# Designing a minibinder for shikimate kinase

The target is shikimate kinase from Chitinophagaceae.

Target sequence: MNNDNSYSGLGATSSPSGQGKHGGTKIFLIGIMGSGKTHWAQRLADQLNMDWIDLDQQIEKATDMPVHDIFATEGEEYFRLKERDTLRQFAGIENIIISTGGGTPCFHNNMEWMNDNGITIWLNVNSATLAERLKRKKYKRPLISHLNDEEMQDFIQAKIKEREPYYAQAKHHISGSQITIEDFTKILTYAQ

Starting binder sequence: MELTEEEIEEELEEEEFSLIWFAFFLYEFLKMKVGGDPELLEALFRYFISLLLDDDDDDDDDD

The predicted pose of the binder on its target:
């Protein structure tokens, strides 16, 4: 098979015989903020010779606005509608890994849509690990620097508990303090 | 070349502190604090985002 294109744009097309492991594959990475979705989207895409995108960045492109301006001027409901519309534009695009926003699964039946349109993987990093990631950087951000470790962990735990009913609907779950590339390759081998 | 556990953690930390990430963190944190008063949430979010964006002007040129 002529998979000469290591990177194709967002407009990747299905091949006539593209029933191969990567030629017809769409992967959604799901998880709370700080779970490493974009990091793993990039690394997994490099390993598997696939395209990748960050959905929040795609929303910024589609609206020509930074996320913070969208929230500040248009509000959350507007952002969630743009999020839905931007996500759905990938319906016909294959050989791609999509890093979703932490709230993406929770709105507009996006979780069901993603399950119908590809392989969904929840990066279920425990709250203590997430709190450690945030703690190491909190001195660089004034608002974060005022939170003690317990407040940070409580905030993360509350967000996970609120969103877990949506994240748990992912076809595959990776749990633990440390995610590895092998965790993904096991899933993708069995998901064929 | 394999990354060590510490190197992987450092890369995850750098990615997760982008401006996009911080906007979501701030919005959700304020939402938790103000309890669903959308007018107050919007005002506080705009205020703190404006402070963040002013940090780009920190080169000691005070005049």
């Amino acid at each position: 098979m002529n998979n000469d294109n290591s990177y194709s744009g967002l407009g990747a097309t299905s091949s006539p015989s593209g029933q191969g492991k990567h030629g017809g594959t769409k992967i959604f990475l799901i998880g709370i903020m700080g779970s490493g979705k974009t990091h793993w989207a990039q690394r997994l895409a490099d390993q598997l010779n696939m395209d990748w995108i960050d959905l929040d960045q795609q929303i910024e492109k589609a609206t020509d606005m930074p996320v913070h301006d969208i929230f500040a001027t248009e509000g959350e409901e507007y952002f969630r509608l743009k999020e839905r519309d931007t996500l759905r534009q990938f319906a016909g695009i294959e050989n791609i890994i999509i890093s979703t926003g932490g709230g993406t699964p929770c709105f507009h039946n996006n979780m069901e849509w993603m399950n119908d349109n590809g392989i969904t993987i929840w990066l279920n990093v425990n709250s203590a690990t997430l709190a450690e990631r945030l703690k190491r950087k909190k001195y660089k951000r004034p608002l974060i620097s005022h939170l003690n470790d317990e407040e940070m962990q409580d905030f993360i735990q509350a967000k996970i508990k609120e969103r877990e009913p949506y994240y748990a609907q992912a076809k595959h779950h990776i749990s633990g303090s440390q995610i590895t590339i092998e965790d993904f390759t096991k899933i993708l081998t069995y998901a064929q | 070349m394999e990354l060590t556990e510490e190197e992987i953690e450092e890369e995850l930390e750098e990615e997760e502190f982008s401006l996009i990430w911080f906007a979501f963190f701030l919005y959700e944190f304020l939402k938790m604090k103000v309890g669903g008063d959308p007018e107050l949430l919007e005002a506080l979010f705009r205020y703190f985002i404006s402070l963040l964006l002013d940090d780009d002007d920190d080169d000691d040129d005070d005049d």

All structures here, and all verdicts on whether a mutation helps, hurts or preserves binding, are computed rather than measured.

## The flanking helices

The first variant, Glu11 to Asn with Ile49 to Met, is predicted to bind about as well as the starting design. In helix 1, Glu11 lies against the target's His39 and forms a salt bridge with Arg43, whereas the shorter, neutral Asn only grazes His39. In helix 3, Met49 keeps Ile's contact with the target's His68. The salt bridge seems dispensable, and the starting design remains the incumbent.

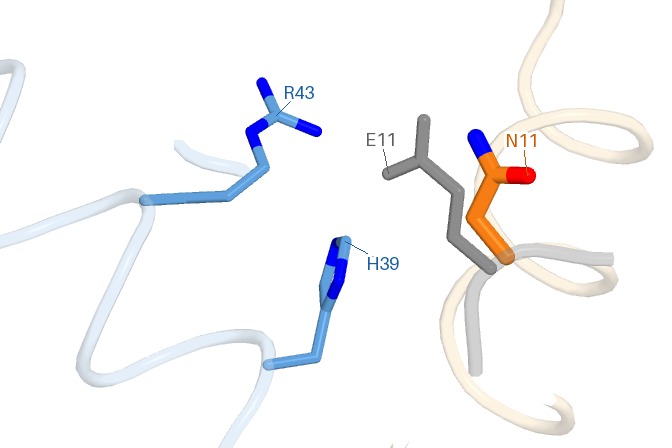
Glu11 to Asn beside the target's His39 and Arg43, with the old side chain gray, the new one orange and target residues blue. The close-ups each come from a single predicted structure, whose polar contacts are dashed; the description keeps to bonds found in a majority of the models.

Binding-wise, a variant combining Glu11 to Asp, Glu15 to Val, Arg46 to Tyr and Phe48 to Ser is predicted to be impaired. It has no reliable placement on the target, so only the old contacts offer clues. Glu15 and Arg46 hydrogen-bond to the backbone of the target's His39 and Ala72, respectively, and Phe48 covers its Leu143. Small, polar Ser is a poor substitute for that ring, though any of the mutations could be responsible. None is kept.

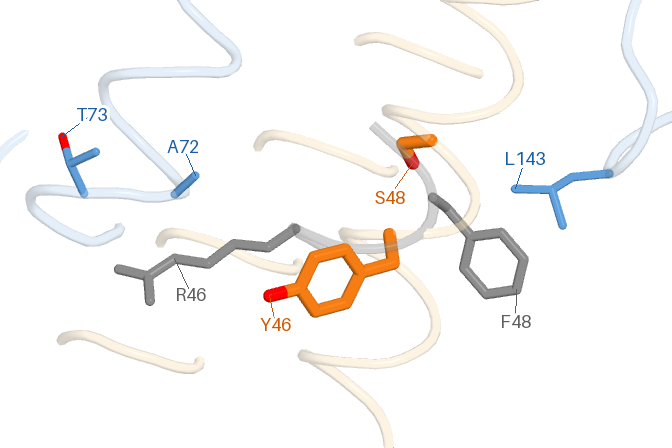
Arg46 to Tyr and Phe48 to Ser, overlaid on the incumbent's pose near the target's Ala72, Thr73 and Leu143.

## The aromatic residues

The thing to know about Trp21 to Phe is that it greatly strengthens the predicted interaction. This helix 2 residue sits among the target's Met33, Leu134 and Ile144. Phe keeps the first two and trades Ile144 for Gly34, while the binder's Glu16 gains hydrogen bonds to the backbone of the target's Thr38 and His39. The smaller ring may fit this hydrophobic spot better and let its neighbors settle. This variant becomes the incumbent.

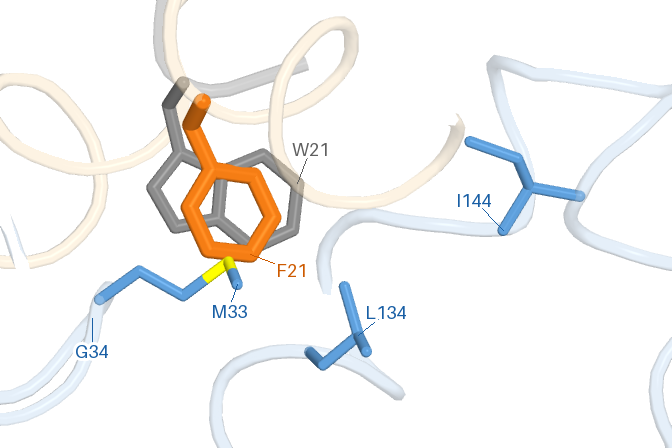
Trp21 to Phe among the target's Met33, Gly34, Leu134 and Ile144.

For the Phe45 to Tyr variant, predicted affinity declines sharply. In helix 3, Phe45 rests on the target's His68, Phe71 and Ala72. Tyr adds only a hydroxyl, yet no dependable complex emerges, which the contacts do not explain. Phe stays.

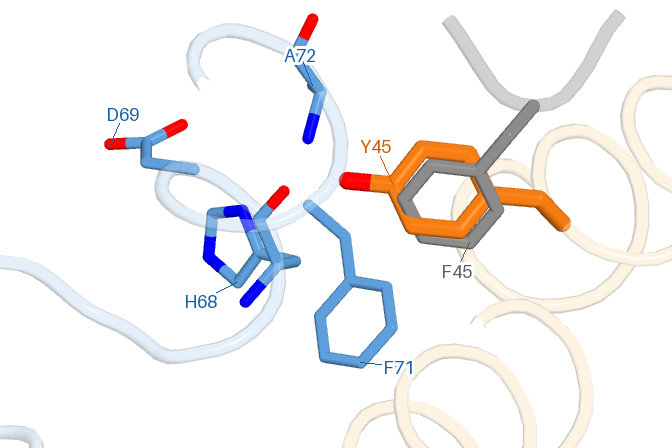
Phe45 to Tyr, overlaid on the incumbent's pose by the target's His68, Asp69, Phe71 and Ala72.

The Phe25 to Lys variant, set against the incumbent, is expected to be a far weaker binder. Phe25, in helix 2, nestles among the target's Met33, Leu134, Ile144, Leu147 and Phe155, and the variant finds no convincing position. Burying a charge in such greasy surroundings is costly, which probably accounts for the loss. The mutation is dropped.

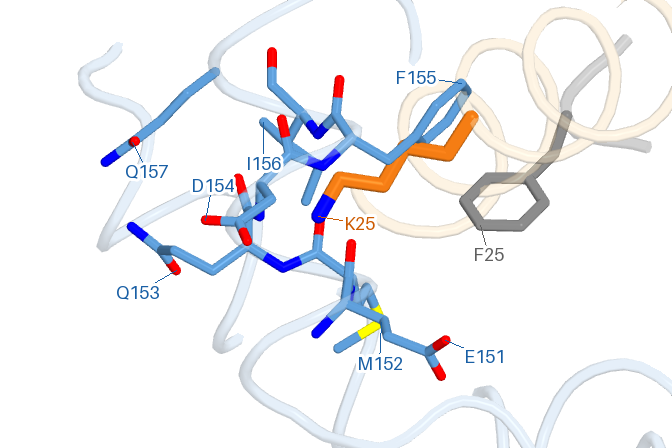
Phe25 to Lys, overlaid on the incumbent's pose beside the target's stretch from Glu151 to Gln157.

## Around the hydrophobic core

With Ala23 to Met, Phe29 to Thr, Lys31 to Gln and Leu52 to Ala, modelled binding is severely impaired. In the incumbent, Ala23 sits against the target's His68, Phe29 covers Leu147 and Phe155, Lys31 pairs with Glu76, and Leu52 touches Arg141 and Ile144. The variant's own placement is uncertain. Crowding, lost hydrophobic surface and a lost charge are all plausible causes, and the whole set is discarded.

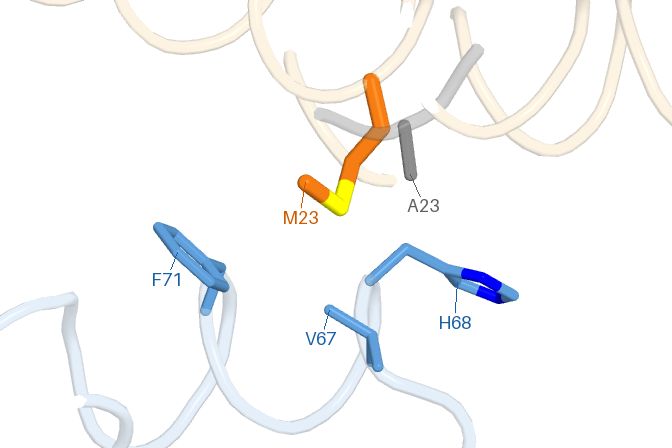
Ala23 to Met near the target's Val67, His68 and Phe71.

Together, Glu13 to Asn, Glu16 to Tyr, Phe29 to Leu and Leu52 to Asn greatly weaken the predicted interaction, leaving no trustworthy pose. Glu13 forms a salt bridge with the target's Arg136, and Glu16 hydrogen-bonds to its backbone from Lys37 to His39. A carboxylate suits a run of backbone NH groups in a way that bulky Tyr cannot. That is one suspect, alongside reduced hydrophobic packing at binder positions 29 and 52. The incumbent stands.

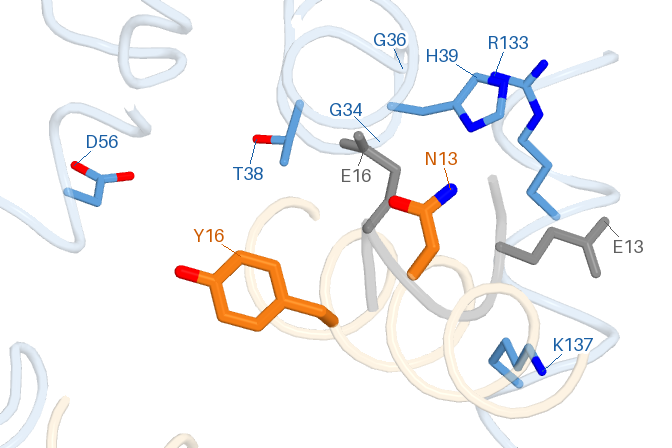
Glu16 to Tyr and Glu13 to Asn, overlaid on the incumbent's pose near the target's Gly36, Thr38, His39, Arg133 and Lys137.

For the variant with Leu3 to Ile, Glu15 to Ala, Phe45 to Met and Leu53 to Tyr, computed affinity falls steeply. Leu3 only brushes the target's Arg43, but Ala15 cannot make Glu's hydrogen bond to the target's His39. Binder positions 45 and 53 both meet the target's His68, so one side of that contact loses a ring while the other gains bulk. Without a credible pose, the blame cannot be divided, and nothing carries forward.

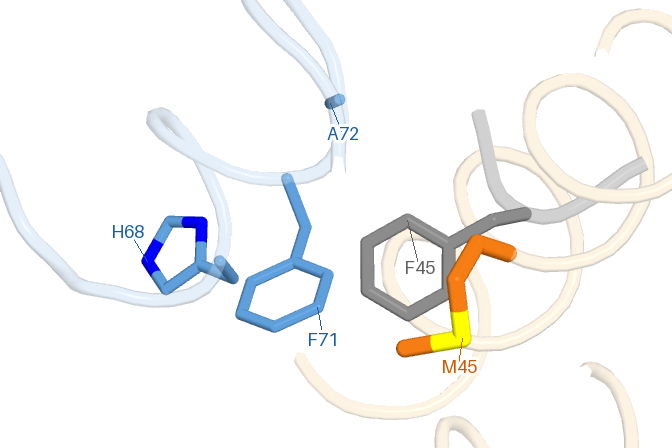
Phe45 to Met, overlaid on the incumbent's pose at the target's His68, Phe71 and Ala72.

## Charged residues at the rim

The variant pairing Glu13 to Asp with Asp55 to Tyr is predicted to be a much weaker binder than the incumbent. Glu13 stretches along the target's Arg133, Arg136 and Lys137, while Asp, one carbon shorter, reaches only Lys137 and loses the salt bridge to Arg136. In helix 3, Asp55 lies against the target's Pro142, whereas Tyr merely skims Leu143. Keeping the charge at position 13 does not appear to preserve the packing, though either mutation may cause the drop. Both are rejected.

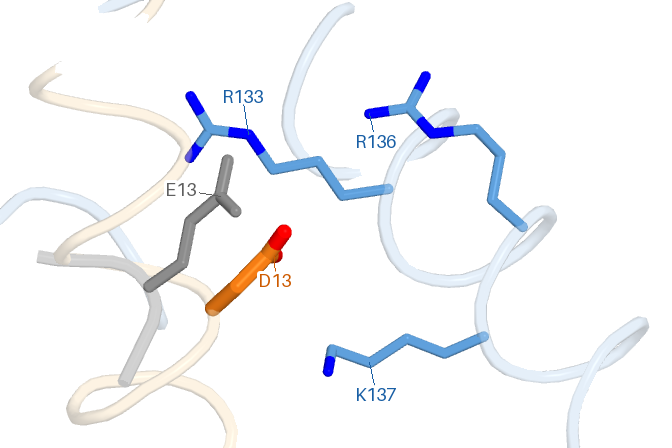
Glu13 to Asp beside the target's Arg133, Arg136 and Lys137.

Predicted binding is badly impaired for the combination of Glu11 to Gln, Glu16 to Gln, Glu42 to Tyr and Asp55 to Phe. No reliable complex results. Glu11 has little contact to lose, while Glu42 and Asp55 touch the target's Gly75 and Pro142, respectively. Gln16 keeps Glu's shape but lacks the charge that suits the target's backbone, making it a reasonable but unproven culprit. The incumbent is retained.

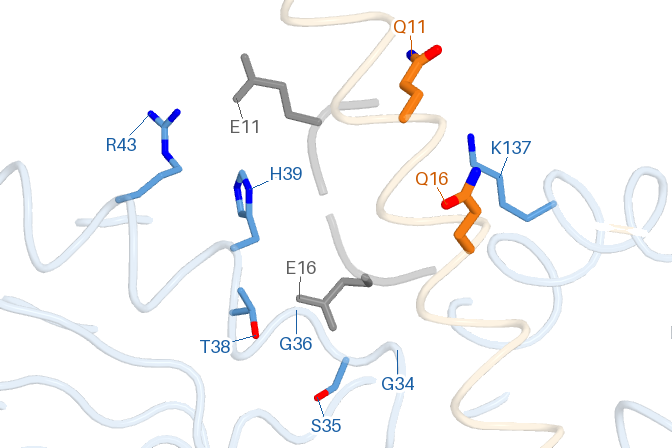
Glu16 to Gln and Glu11 to Gln, overlaid on the incumbent's pose near the target's Gly34, Gly36, Thr38, His39 and Arg43.

Leu12 to Ile with Glu42 to Arg strengthens the modelled interaction. In helix 1, Ile12 keeps Leu's contacts with the target's His39 and Arg133 but releases Gly36. In helix 3, Arg42 leaves the target's Gly75 to lie against Ala72 and hydrogen-bond to the backbone of Thr73 and Glu74. Its long side chain is well suited to reaching carbonyl oxygens, which may explain the gain, although neither mutation is tested alone. Both enter the new incumbent.

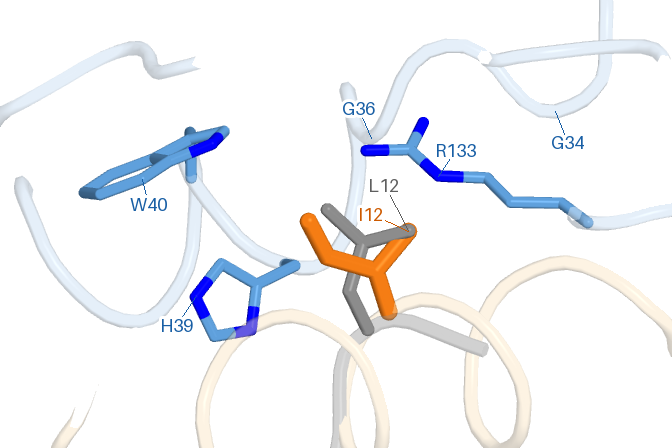
Leu12 to Ile near the target's Gly36, His39, Trp40 and Arg133.

## The connecting loop and helix 2

For Phe17 to Ser with Glu28 to Met, expected affinity drops heavily, and the pose becomes unreliable. Phe17, in the loop before helix 2, packs against the target's Gly34, Arg133, Leu134 and Lys137, a surface Ser is too small to cover. Glu28 forms salt bridges with the target's Lys159 and Arg163, which neutral Met cannot do. Either loss could matter, and neither mutation is kept.

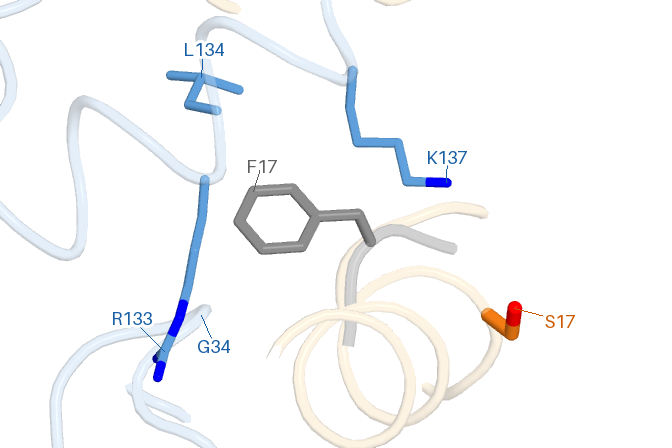
Phe17 to Ser, overlaid on the incumbent's pose among the target's Gly34, Arg133, Leu134 and Lys137.

The Glu28 to Ala variant is predicted to bind far more weakly than the incumbent, with no convincing placement. Ala gives up those same salt bridges, along with Glu's packing against the target's Met33 and Phe155. Glu28 does sit near a like charge, the target's Glu76, but its favorable contacts apparently outweigh that repulsion. Glu stays.

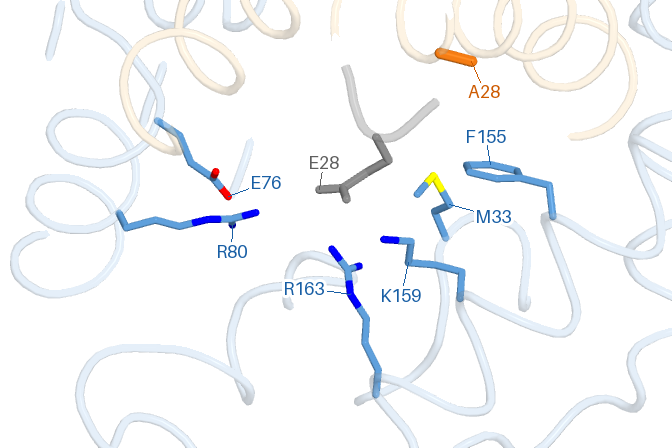
Glu28 to Ala, overlaid on the incumbent's pose near the target's Met33, Glu76, Arg80, Phe155, Lys159 and Arg163.

## Helix 3 and the outer edges

Computed binding is improved in the variant with Glu13 to Leu, Met32 to Trp, Leu53 to Ile and Asp55 to Glu. Leu13 still lies along the target's Arg133, Arg136 and Lys137, and the binder's Glu10 picks up a salt bridge to Arg136, suggesting that position 13 needs reach more than charge. Where Met32 touches only the target's Phe155, the broad Trp ring also meets Glu151, Asp154 and Ala158.

Ile53 maintains the contact with the target's His68. The longer Glu55 keeps Asp's hydrogen bond to the target's Leu143 backbone and extends its packing from Pro142 to Arg141 and Leu143. Wider coverage plausibly drives the gain, but no single mutation can claim it. This variant becomes the incumbent.

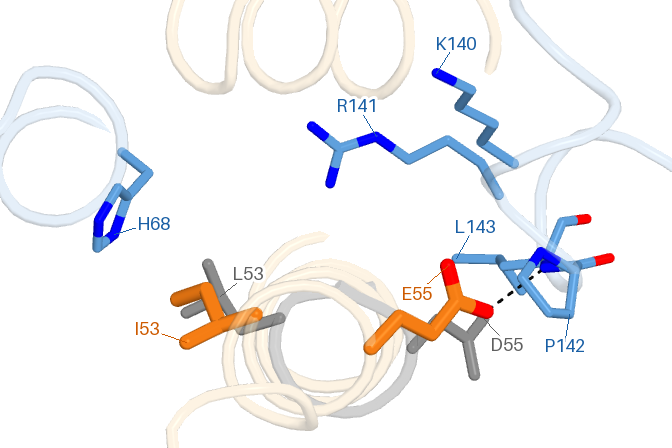
Asp55 to Glu and Leu53 to Ile, with the target's His68, Arg141, Pro142 and Leu143.

Phe45 to Tyr, tried on this incumbent, leaves the predicted interaction essentially alone. Tyr retains the target's Phe71 and Ala72 and loses His68. The same mutation fared far worse earlier, so its effect seems to depend on the surrounding design, for reasons the contacts do not reveal. Phe is retained.

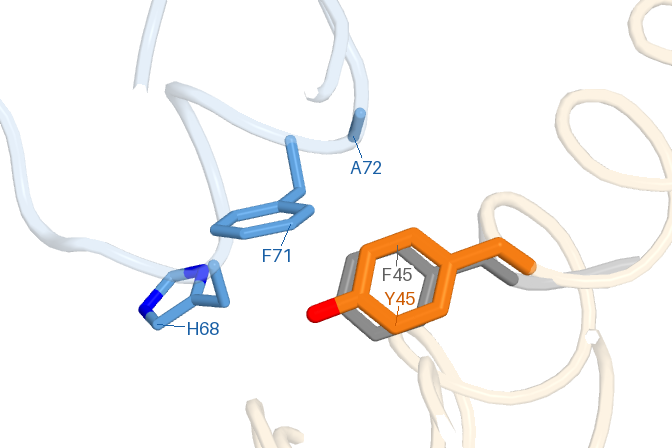
Phe45 to Tyr against the target's His68, Phe71 and Ala72.

For the variant with Leu3 to Ile, Ile20 to Val, Phe22 to Met and Ile49 to Lys, predicted affinity declines. Ile3 loosens its contact with the target's Arg43, and Val20 shifts from the target's Glu60 to Asp56 and Val67. Met22 holds the target's Arg141 and Ile144 and adds Leu143, but loses the ring's contacts with Leu134 and Lys137. Lys49 gains a salt bridge to the target's Asp69, while the binder's Phe48 and Leu52 both lose Leu143. The new charge pair may not repay the lost packing, and the set is dropped.

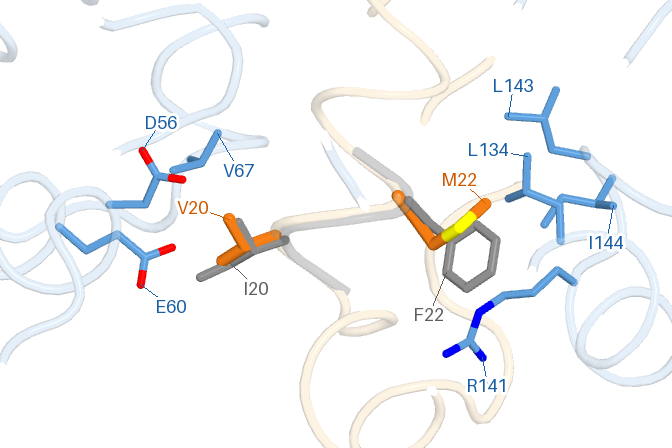
Phe22 to Met and Ile20 to Val, with the target's Asp56, Glu60, Val67, Leu134, Arg141, Leu143 and Ile144.

The Asp58 to Ala variant is expected to be an equivalent binder. Neither side chain at this helix 3 position makes lasting contact with the target, which probably explains the indifference. The incumbent is unchanged.

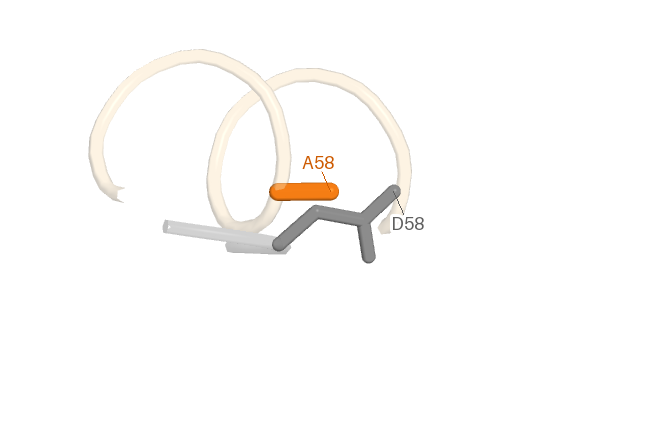
Asp58 to Ala, with no target residue close enough to show.

## What this target wants

The best design carries Leu12 to Ile, Glu13 to Leu, Trp21 to Phe, Met32 to Trp, Glu42 to Arg, Leu53 to Ile and Asp55 to Glu. It has a confidently modelled interface and is predicted to bind far better than the starting design.

Final binder sequence: MELTEEEIEEEILEEEFSLIFFAFFLYEFLKWKVGGDPELLRALFRYFISLLIDEDDDDDDDD

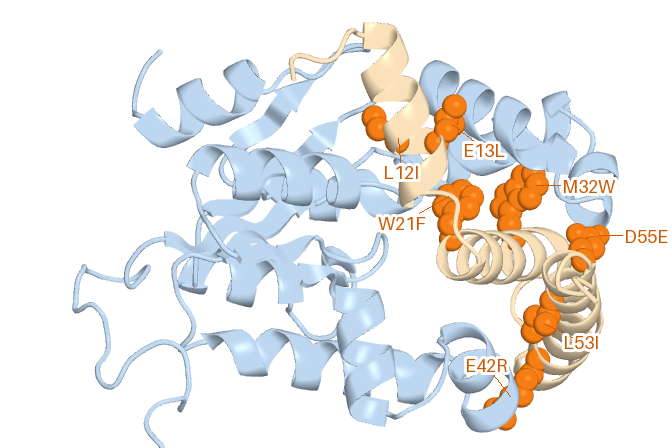
The final complex, with the target pale blue, the binder pale orange and side chains that differ from the start as orange spheres.

The predictions favor an aromatic core, with Phe at binder positions 17, 21, 22 and 25 spread across the target's hydrophobic patch around Met33, Leu134, Ile144 and Phe155. The binder's Phe24 and Phe45 cover the target's Phe71. The clearest single-mutation evidence supports Phe over Trp at 21, Phe over Lys at 25, and Glu over Ala at 28, opposite the target's Lys159 and Arg163.

Evidence from grouped mutations is less certain. It favors Glu16 against the target's backbone near Thr38, and side chains with reach at the edges: Leu13, Trp32, Arg42 and Glu55. Binder positions 11, 49 and 58 tolerate some change.

The predictions argue against burying a charge in the core, stripping the acid from position 16 or 28, shrinking the hydrophobic residues that meet the target, or trading close packing for a salt bridge at the rim.